Tuning a minibinder against a TlpA family disulfide reductase

The target is a TlpA family protein disulfide reductase from Gammaproteobacteria. Its binding site consists mainly of a strand, the loop that follows it and a helix.

Target sequence: MSFCKKRAGTLFLSVLLLAAVACTPDEEPPPGYETLDGSRIDFSRLLGKVVLINYWAEWCTPCRQEIPALNALQEEFSGQVVVLGVNFDGVTGDELREQADKMGITFAQLTQDPRAVFDATPSGVLPETLVIDRRGKFQQVLLGPQSVRSLRHVVASLPEEMAVGE

Starting minibinder, 85 residues: QYDPNAPLTLERDPQGNPYLVFRDEEVFDQFMDRLEEEGVDAPIGLAYIMENGRVKEVHVLSYKPLTDEEREQVLRIFEEVKREQ

In silico complex, binder last:
Amino acid sequence: MSFCKKRAGTLFLSVLLLAAVACTPDEEPPPGYETLDGSRIDFSRLLGKVVLINYWAEWCTPCRQEIPALNALQEEFSGQVVVLGVNFDGVTGDELREQADKMGITFAQLTQDPRAVFDATPSGVLPETLVIDRRGKFQQVLLGPQSVRSLRHVVASLPEEMAVGE
Amino acid sequence: QYDPNAPLTLERDPQGNPYLVFRDEEVFDQFMDRLEEEGVDAPIGLAYIMENGRVKEVHVLSYKPLTDEEREQVLRIFEEVKREQ
């Protein structure tokens, strides 16, 4: 425990204790959410992009059906749309990597659920995709499988960041 | 004829693909219940548009091309629910 200031003998004690009394700093975790590959996602750095947070599980057949569409959307809108996966069962590490590979997922996987950041109530249904607009605002929940065509509809329906500046 | 405040409307995206919009969650539930009651298993996905923590509207889109039968069933049920409003 650091001794930062004291009463009696202040002049001498202050000088005597300056080097000996240091508050131990608390270590805070790095900002953002860890991904499967060890990188970190800080949602404040994603402003200006549409973010899709896709909840899935290995046992979810409809999730498998839509994953090619999510892969294709991120490729089509590279730099404008970011797709992030979250395993519904909370699987991490090598098991998550194996499951994601078997599902054919090509987008990044978060190892922690970011739902609380967006104050989004869980639907209890899979697949579930949270849609975050370019201003970082939670705008939509997608339930059930999507196609690349339906995902384009979703992206097109969101407020444009530069509509006012044009 | 077109009412942008109607509880349900048939819309088209810029590519001309149809989708359904429900602006009343009870009307949407009626539509989904009717699909289930009739055993309609069309390949549809749902987008819930949120506003202030509540569902503002629901968009219904297909994630695969509908068969003629699936399209007819979905649209018939949509029109029946619409007439009940």

All structures and binding outcomes here are computational estimates, and none has been measured.

In the starting model, binder residues L46, Y48 and M50 form backbone hydrogen bonds with target L143, V141 and Q139, pairing strand with strand. Binder Y63 lies against the target loop from P145 to S147. Along the target helix, binder N17 meets R149, while binder Y19, H59 and L61 gather around H153. Each round makes one mutation in the parent sequence, meaning the best design so far, and is judged against it.

In round 1, Y19->L is predicted to diminish binding. The tyrosine rests against target H153, and with leucine the complex can no longer be modelled reliably. A branched aliphatic group may be a poor substitute for a flat ring beside histidine.

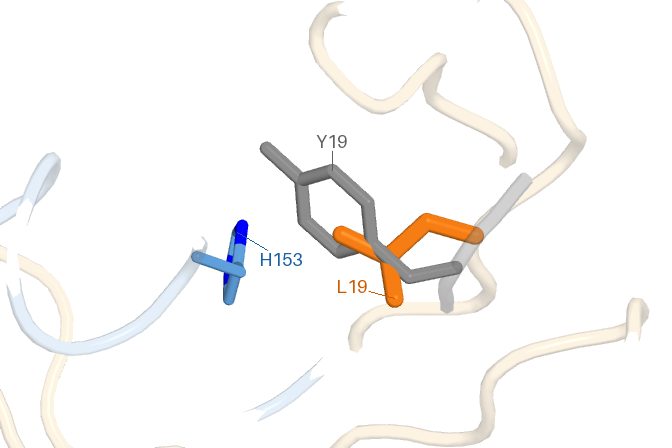
Y19->L laid onto the parent's pose near target H153, with the old side chain gray, the new one orange and the target blue. Throughout, dashed lines are the polar contacts of just the one model drawn; some don't hold up in repeat predictions, and the text doesn't count them.

Round 2 tries L61->Q, which is expected to give a weaker binder. Leucine touches target S150 and H153, whereas the glutamine variant has no dependable placement. An amide probably pays a price for shedding water in this spot, unless it finds hydrogen bond partners in return.

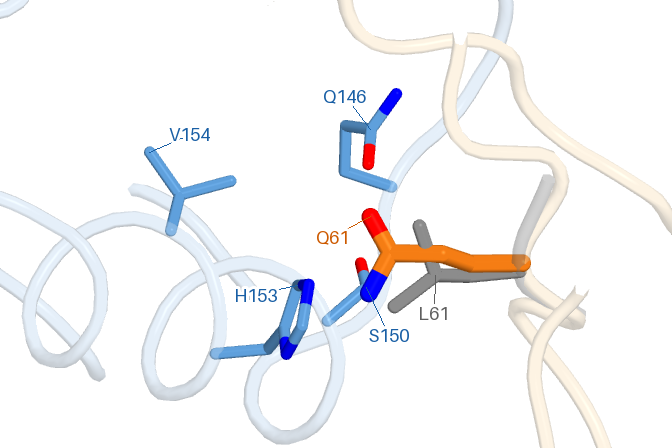
L61->Q overlaid on the parent's pose, with target Q146, S150, H153 and V154.

In round 3, L61->Y is predicted to leave binding about the same. Tyrosine keeps the contact with target S150 but loses H153. Binder H59 also loses its hydrogen bond to target H153, and binder Y48 its packing against target V141, while binder D13 gains contact with that histidine. These changes may offset one another, and the parent sequence keeps leucine.

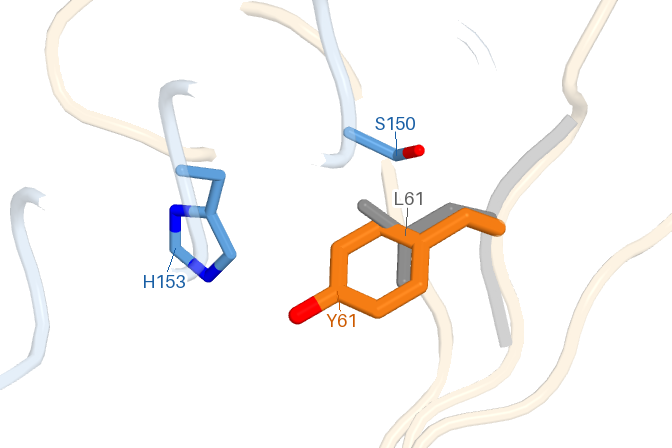
L61->Y beside target S150 and H153.

Round 4, Y19->R, is expected to reduce affinity. With the ring next to target H153 gone, the binder's position becomes uncertain. Arginine is large but flexible and charged, so size alone does not seem to satisfy this position.

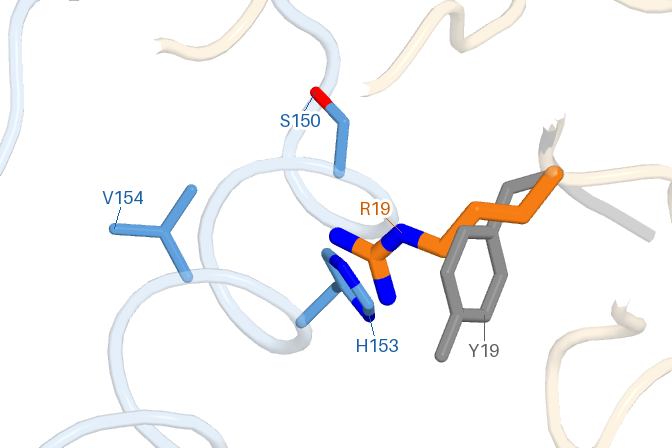
Y19->R superimposed on the parent's pose, with target S150, H153 and V154.

Round 5 makes Y48->I, which is predicted to boost binding greatly. Both residues form the backbone hydrogen bond to target V141 and lie against target V141 and L143, and binder M50 actually loses its contact with V141, so the contacts do not explain the gain. Isoleucine branches at its beta carbon and favors strand geometry, which may steady the paired strand while offering a compact hydrophobic surface. I48 enters the parent sequence.

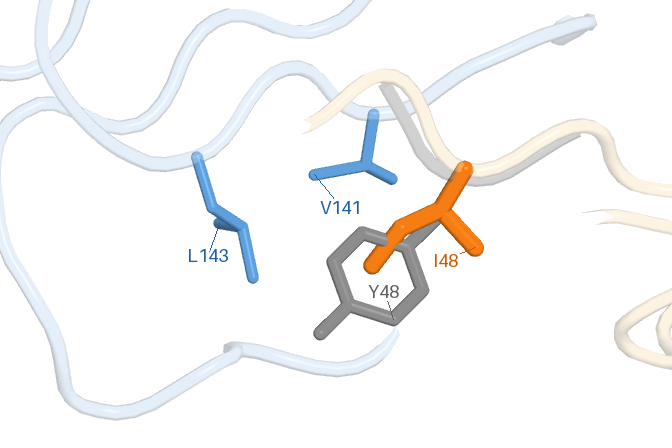
Y48->I alongside target V141 and L143.

With A47->Q in round 6, the design is predicted to bind far worse. Alanine only grazes target Q140, V141, L142 and V154, and the glutamine variant cannot be placed with confidence. In this parent sequence, the longer side chain may be hard to accommodate between the target's strand and helix.

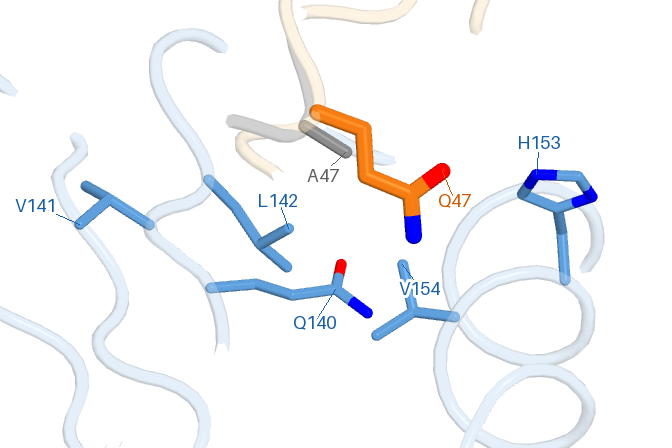
A47->Q laid onto the parent's pose among target Q140, V141, L142, H153 and V154.

Round 7 tests A47->E, which is expected to make a much weaker binder. Alanine's light contacts again give way to an unreliable model. Placing a carboxylate near hydrophobic target L142 and V154 is likely to be costly, and alanine stays.

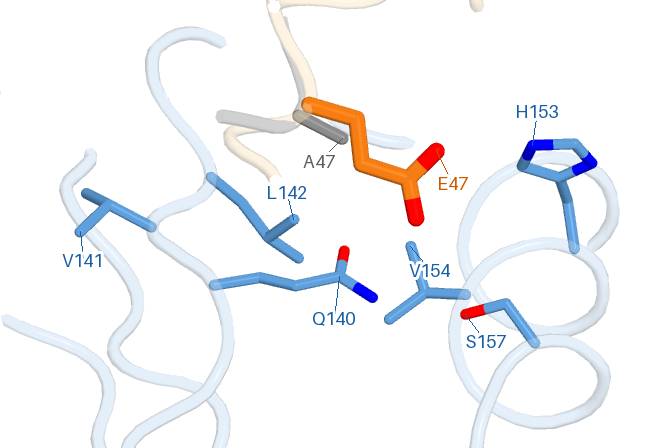
A47->E overlaid on the parent's pose among target Q140, V141, L142, H153, V154 and S157.

In round 8, N17->E is expected to enhance affinity. Asparagine touches target R149 and hydrogen bonds to it, while glutamate keeps the contact without that bond. No salt bridge is modelled for the glutamate, but general attraction between its negative charge and the arginine is a plausible reason for the gain. E17 is carried forward with I48.

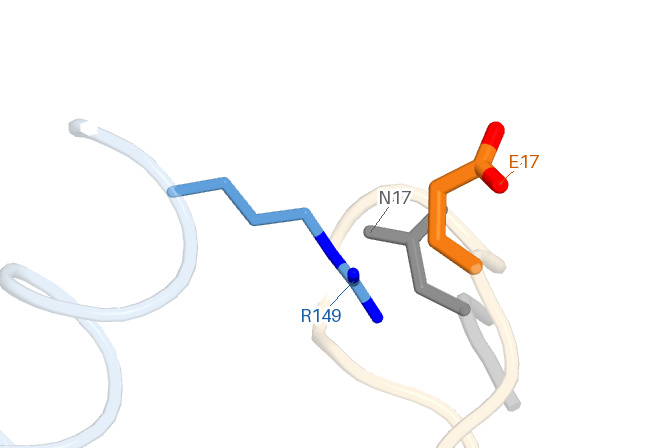
N17->E next to target R149.

Round 9, Y19->A, is predicted to diminish binding sharply. A methyl group offers little of the surface that tyrosine lays against target H153, and no trustworthy arrangement of the complex emerges. This suggests that the ring provides real support.

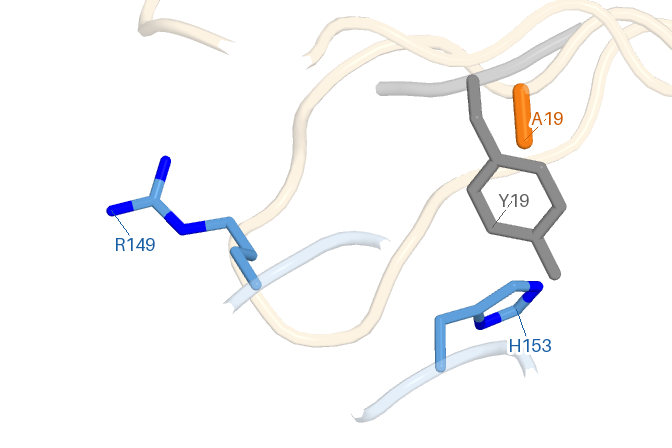
Y19->A with target R149 and H153.

The mutation in round 10 is E17->D, and the variant is predicted to bind much worse. Glutamate leans on target R149, but with aspartate the binding geometry is uncertain. The charge is unchanged and the side chain is one methylene shorter, so reach may matter, as may aspartate's poorer fit to strands.

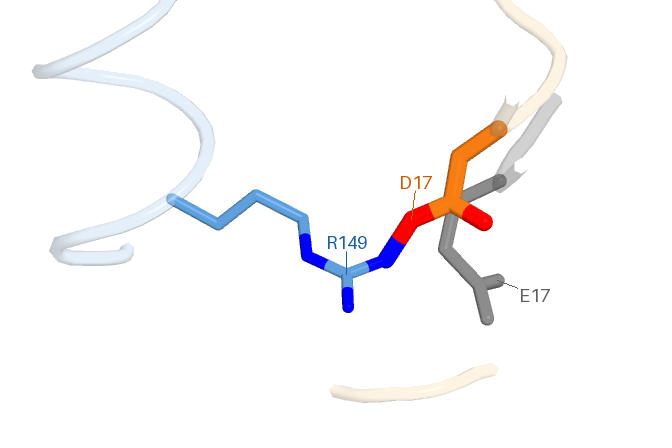
E17->D near target R149.

In round 11, Y19->S is expected to reduce affinity greatly. The ring that meets target H153 is removed, and the model is again unreliable. Serine has a hydroxyl, as tyrosine does, but a hydroxyl so near the backbone apparently cannot stand in for the aromatic surface.

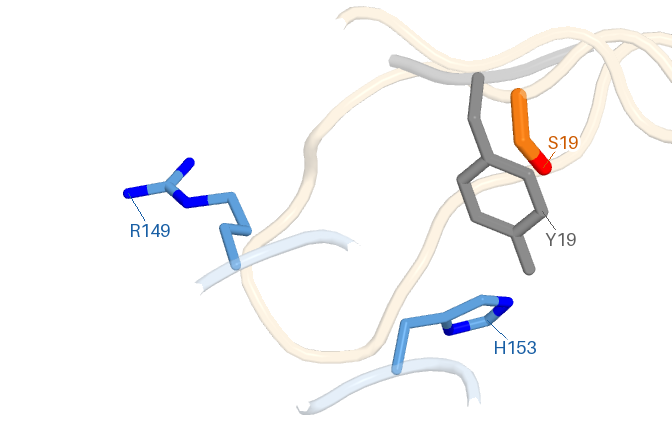
Y19->S with target R149 and H153.

Round 12 introduces I49->M, which is expected to yield a stronger binder. Both side chains rest against target Q140, so the contacts offer no clear cause. Methionine is longer and unbranched, and may adapt more easily to the surface there. M49 joins E17 and I48 in the parent sequence.

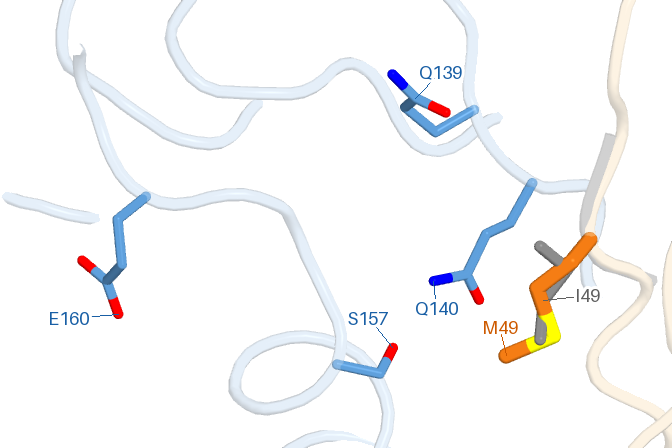
I49->M among target Q139, Q140, S157 and E160.

Round 13 tries the reversal I48->Y, which is predicted to diminish binding. The backbone bond to target V141 and the packing against target V141 and L143 persist, and binder M50 gains contact with target Q140. Isoleucine is thus favored in two backgrounds, perhaps for its shape or strand preference, and it remains.

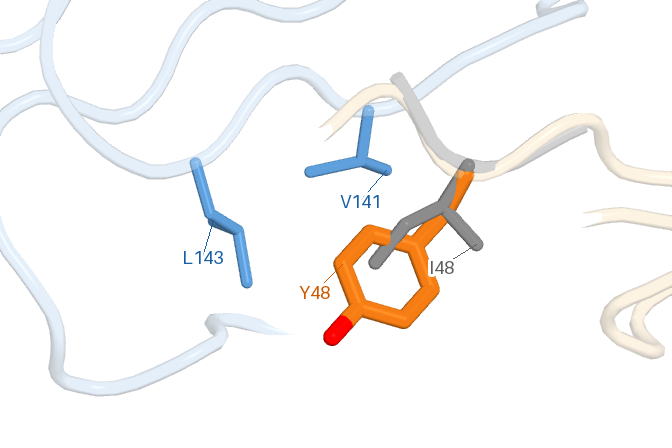
I48->Y alongside target V141 and L143.

In round 14, E17->K is expected to produce a far weaker binder. Lysine still touches target R149, as glutamate does, but now places a positive charge beside another. Repulsion is the likely explanation, showing how the same contact can be helpful or harmful depending on its chemistry.

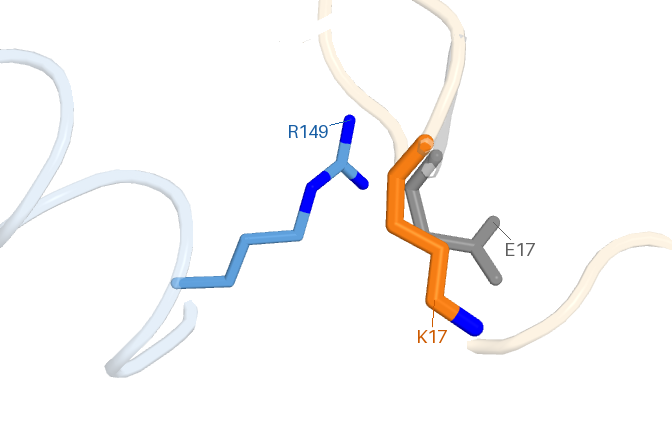
E17->K next to target R149.

Round 15 makes D13->Q, which is predicted to diminish binding greatly. Aspartate only brushes target R149, yet the glutamine variant lacks a reliable placement. Charges attract without tight packing, so the loss of an acid near the arginine may matter more than the faint contact suggests.

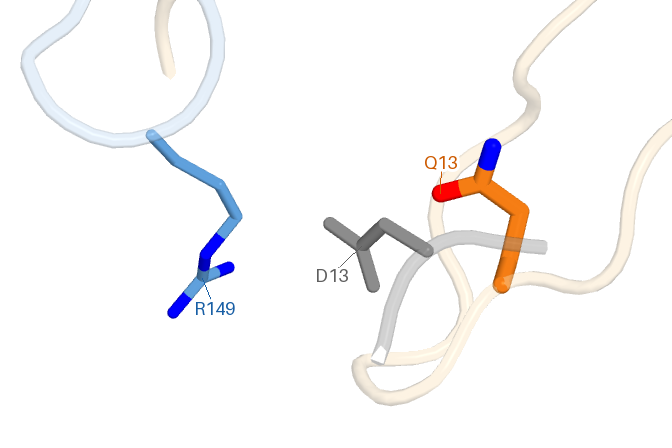
D13->Q superimposed on the parent's pose near target R149.

With I48->K in round 16, the design is predicted to bind far worse. Isoleucine sits against target V141 and L143, and lysine leaves the complex poorly defined. Its charged tip probably suits these hydrophobic neighbors badly and may disturb the strand pairing.

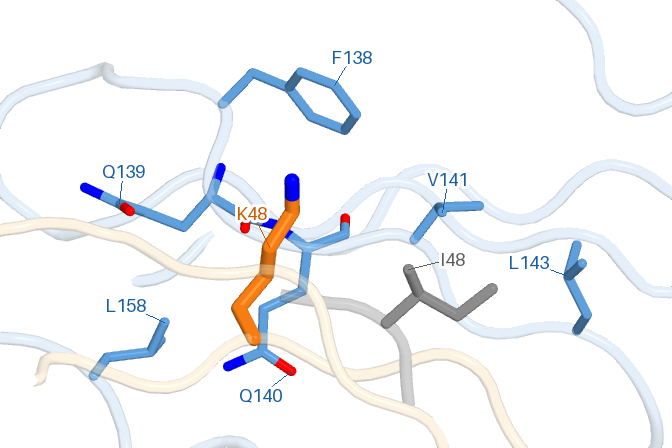
I48->K laid onto the parent's pose among target F138, Q139, Q140, V141, L143 and L158.

Round 17 tests A47->Q in the current parent sequence, where it is expected to enhance affinity. Whereas alanine scarcely reaches the target, glutamine nestles against target L142 and V154 and hydrogen bonds to target Q146 and the backbone of S150. It appears to fill space while finding partners for its amide, and it is kept.

The same mutation is predicted to bind far worse in round 6. The two parents differ only by N17->E + I49->M, so one or both may help the binder sit in a way that admits glutamine, though no variant separates their roles in this. A mutation's effect can depend on the sequence around it.

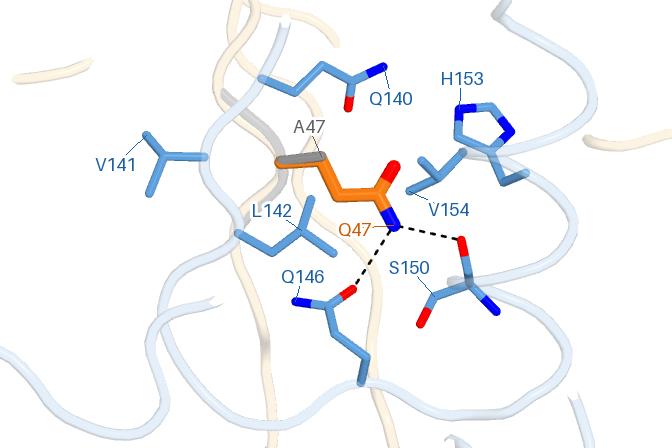
A47->Q among target Q140, V141, L142, Q146, S150, H153 and V154.

In round 18, Y19->F is expected to leave affinity essentially unchanged. Phenylalanine lies against target H153 as tyrosine does, suggesting that the ring matters and the hydroxyl is dispensable. The parent sequence retains Y19.

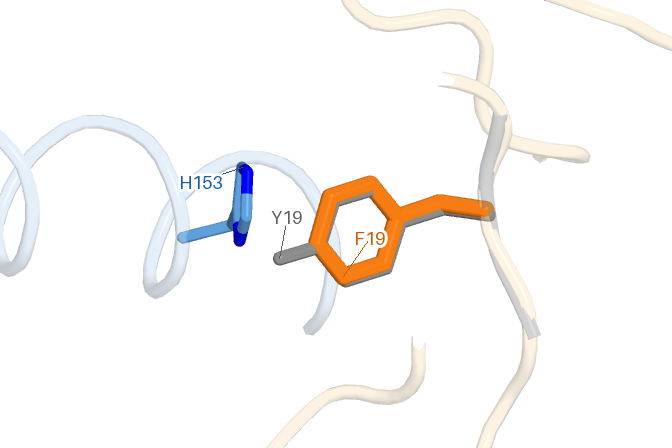
Y19->F beside target H153.

The best design is that of round 17. It carries N17->E + A47->Q + Y48->I + I49->M and is predicted to bind far better than the starting minibinder, with a confidently modelled interface.

Final sequence: QYDPNAPLTLERDPQGEPYLVFRDEEVFDQFMDRLEEEGVDAPIGLQIMMENGRVKEVHVLSYKPLTDEEREQVLRIFEEVKREQ

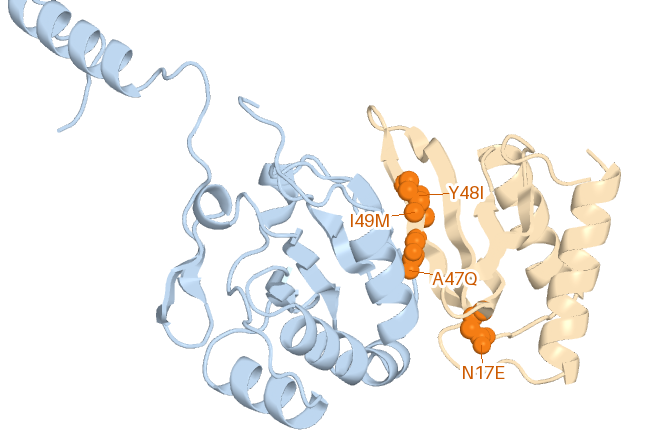
The whole final complex, with the target pale blue, the binder pale orange and the side chains that differ from the start as orange spheres.

Against this target, the predictions favor a binder strand whose residues 46, 48 and 50 pair by backbone hydrogen bonds with target L143, V141 and Q139. On that binder strand, compact, hydrophobic isoleucine is preferred to tyrosine at 48, and methionine to isoleucine at 49. Glutamine at 47 can link the target's strand, loop and helix, but is favored only in the background containing E17 and M49. Binder L46, M50 and Y63 touch target L143, F138 and the P145 to S147 loop, respectively, although alternatives to them are untested.

At the target helix, the predictions favor acidic binder residues near R149: aspartate at 13, which forms a salt bridge with it in the final model, and glutamate at 17. Target H153 is best served by an aromatic ring at binder position 19, accompanied by a hydrogen bond from H59 and by leucine at 61, where tyrosine does about as well. The choices to avoid in the binder are a charge like glutamate at 47 or lysine at 48, glutamine at 13 or 61, a shorter acid or a positive charge at 17, and loss of the ring at 19.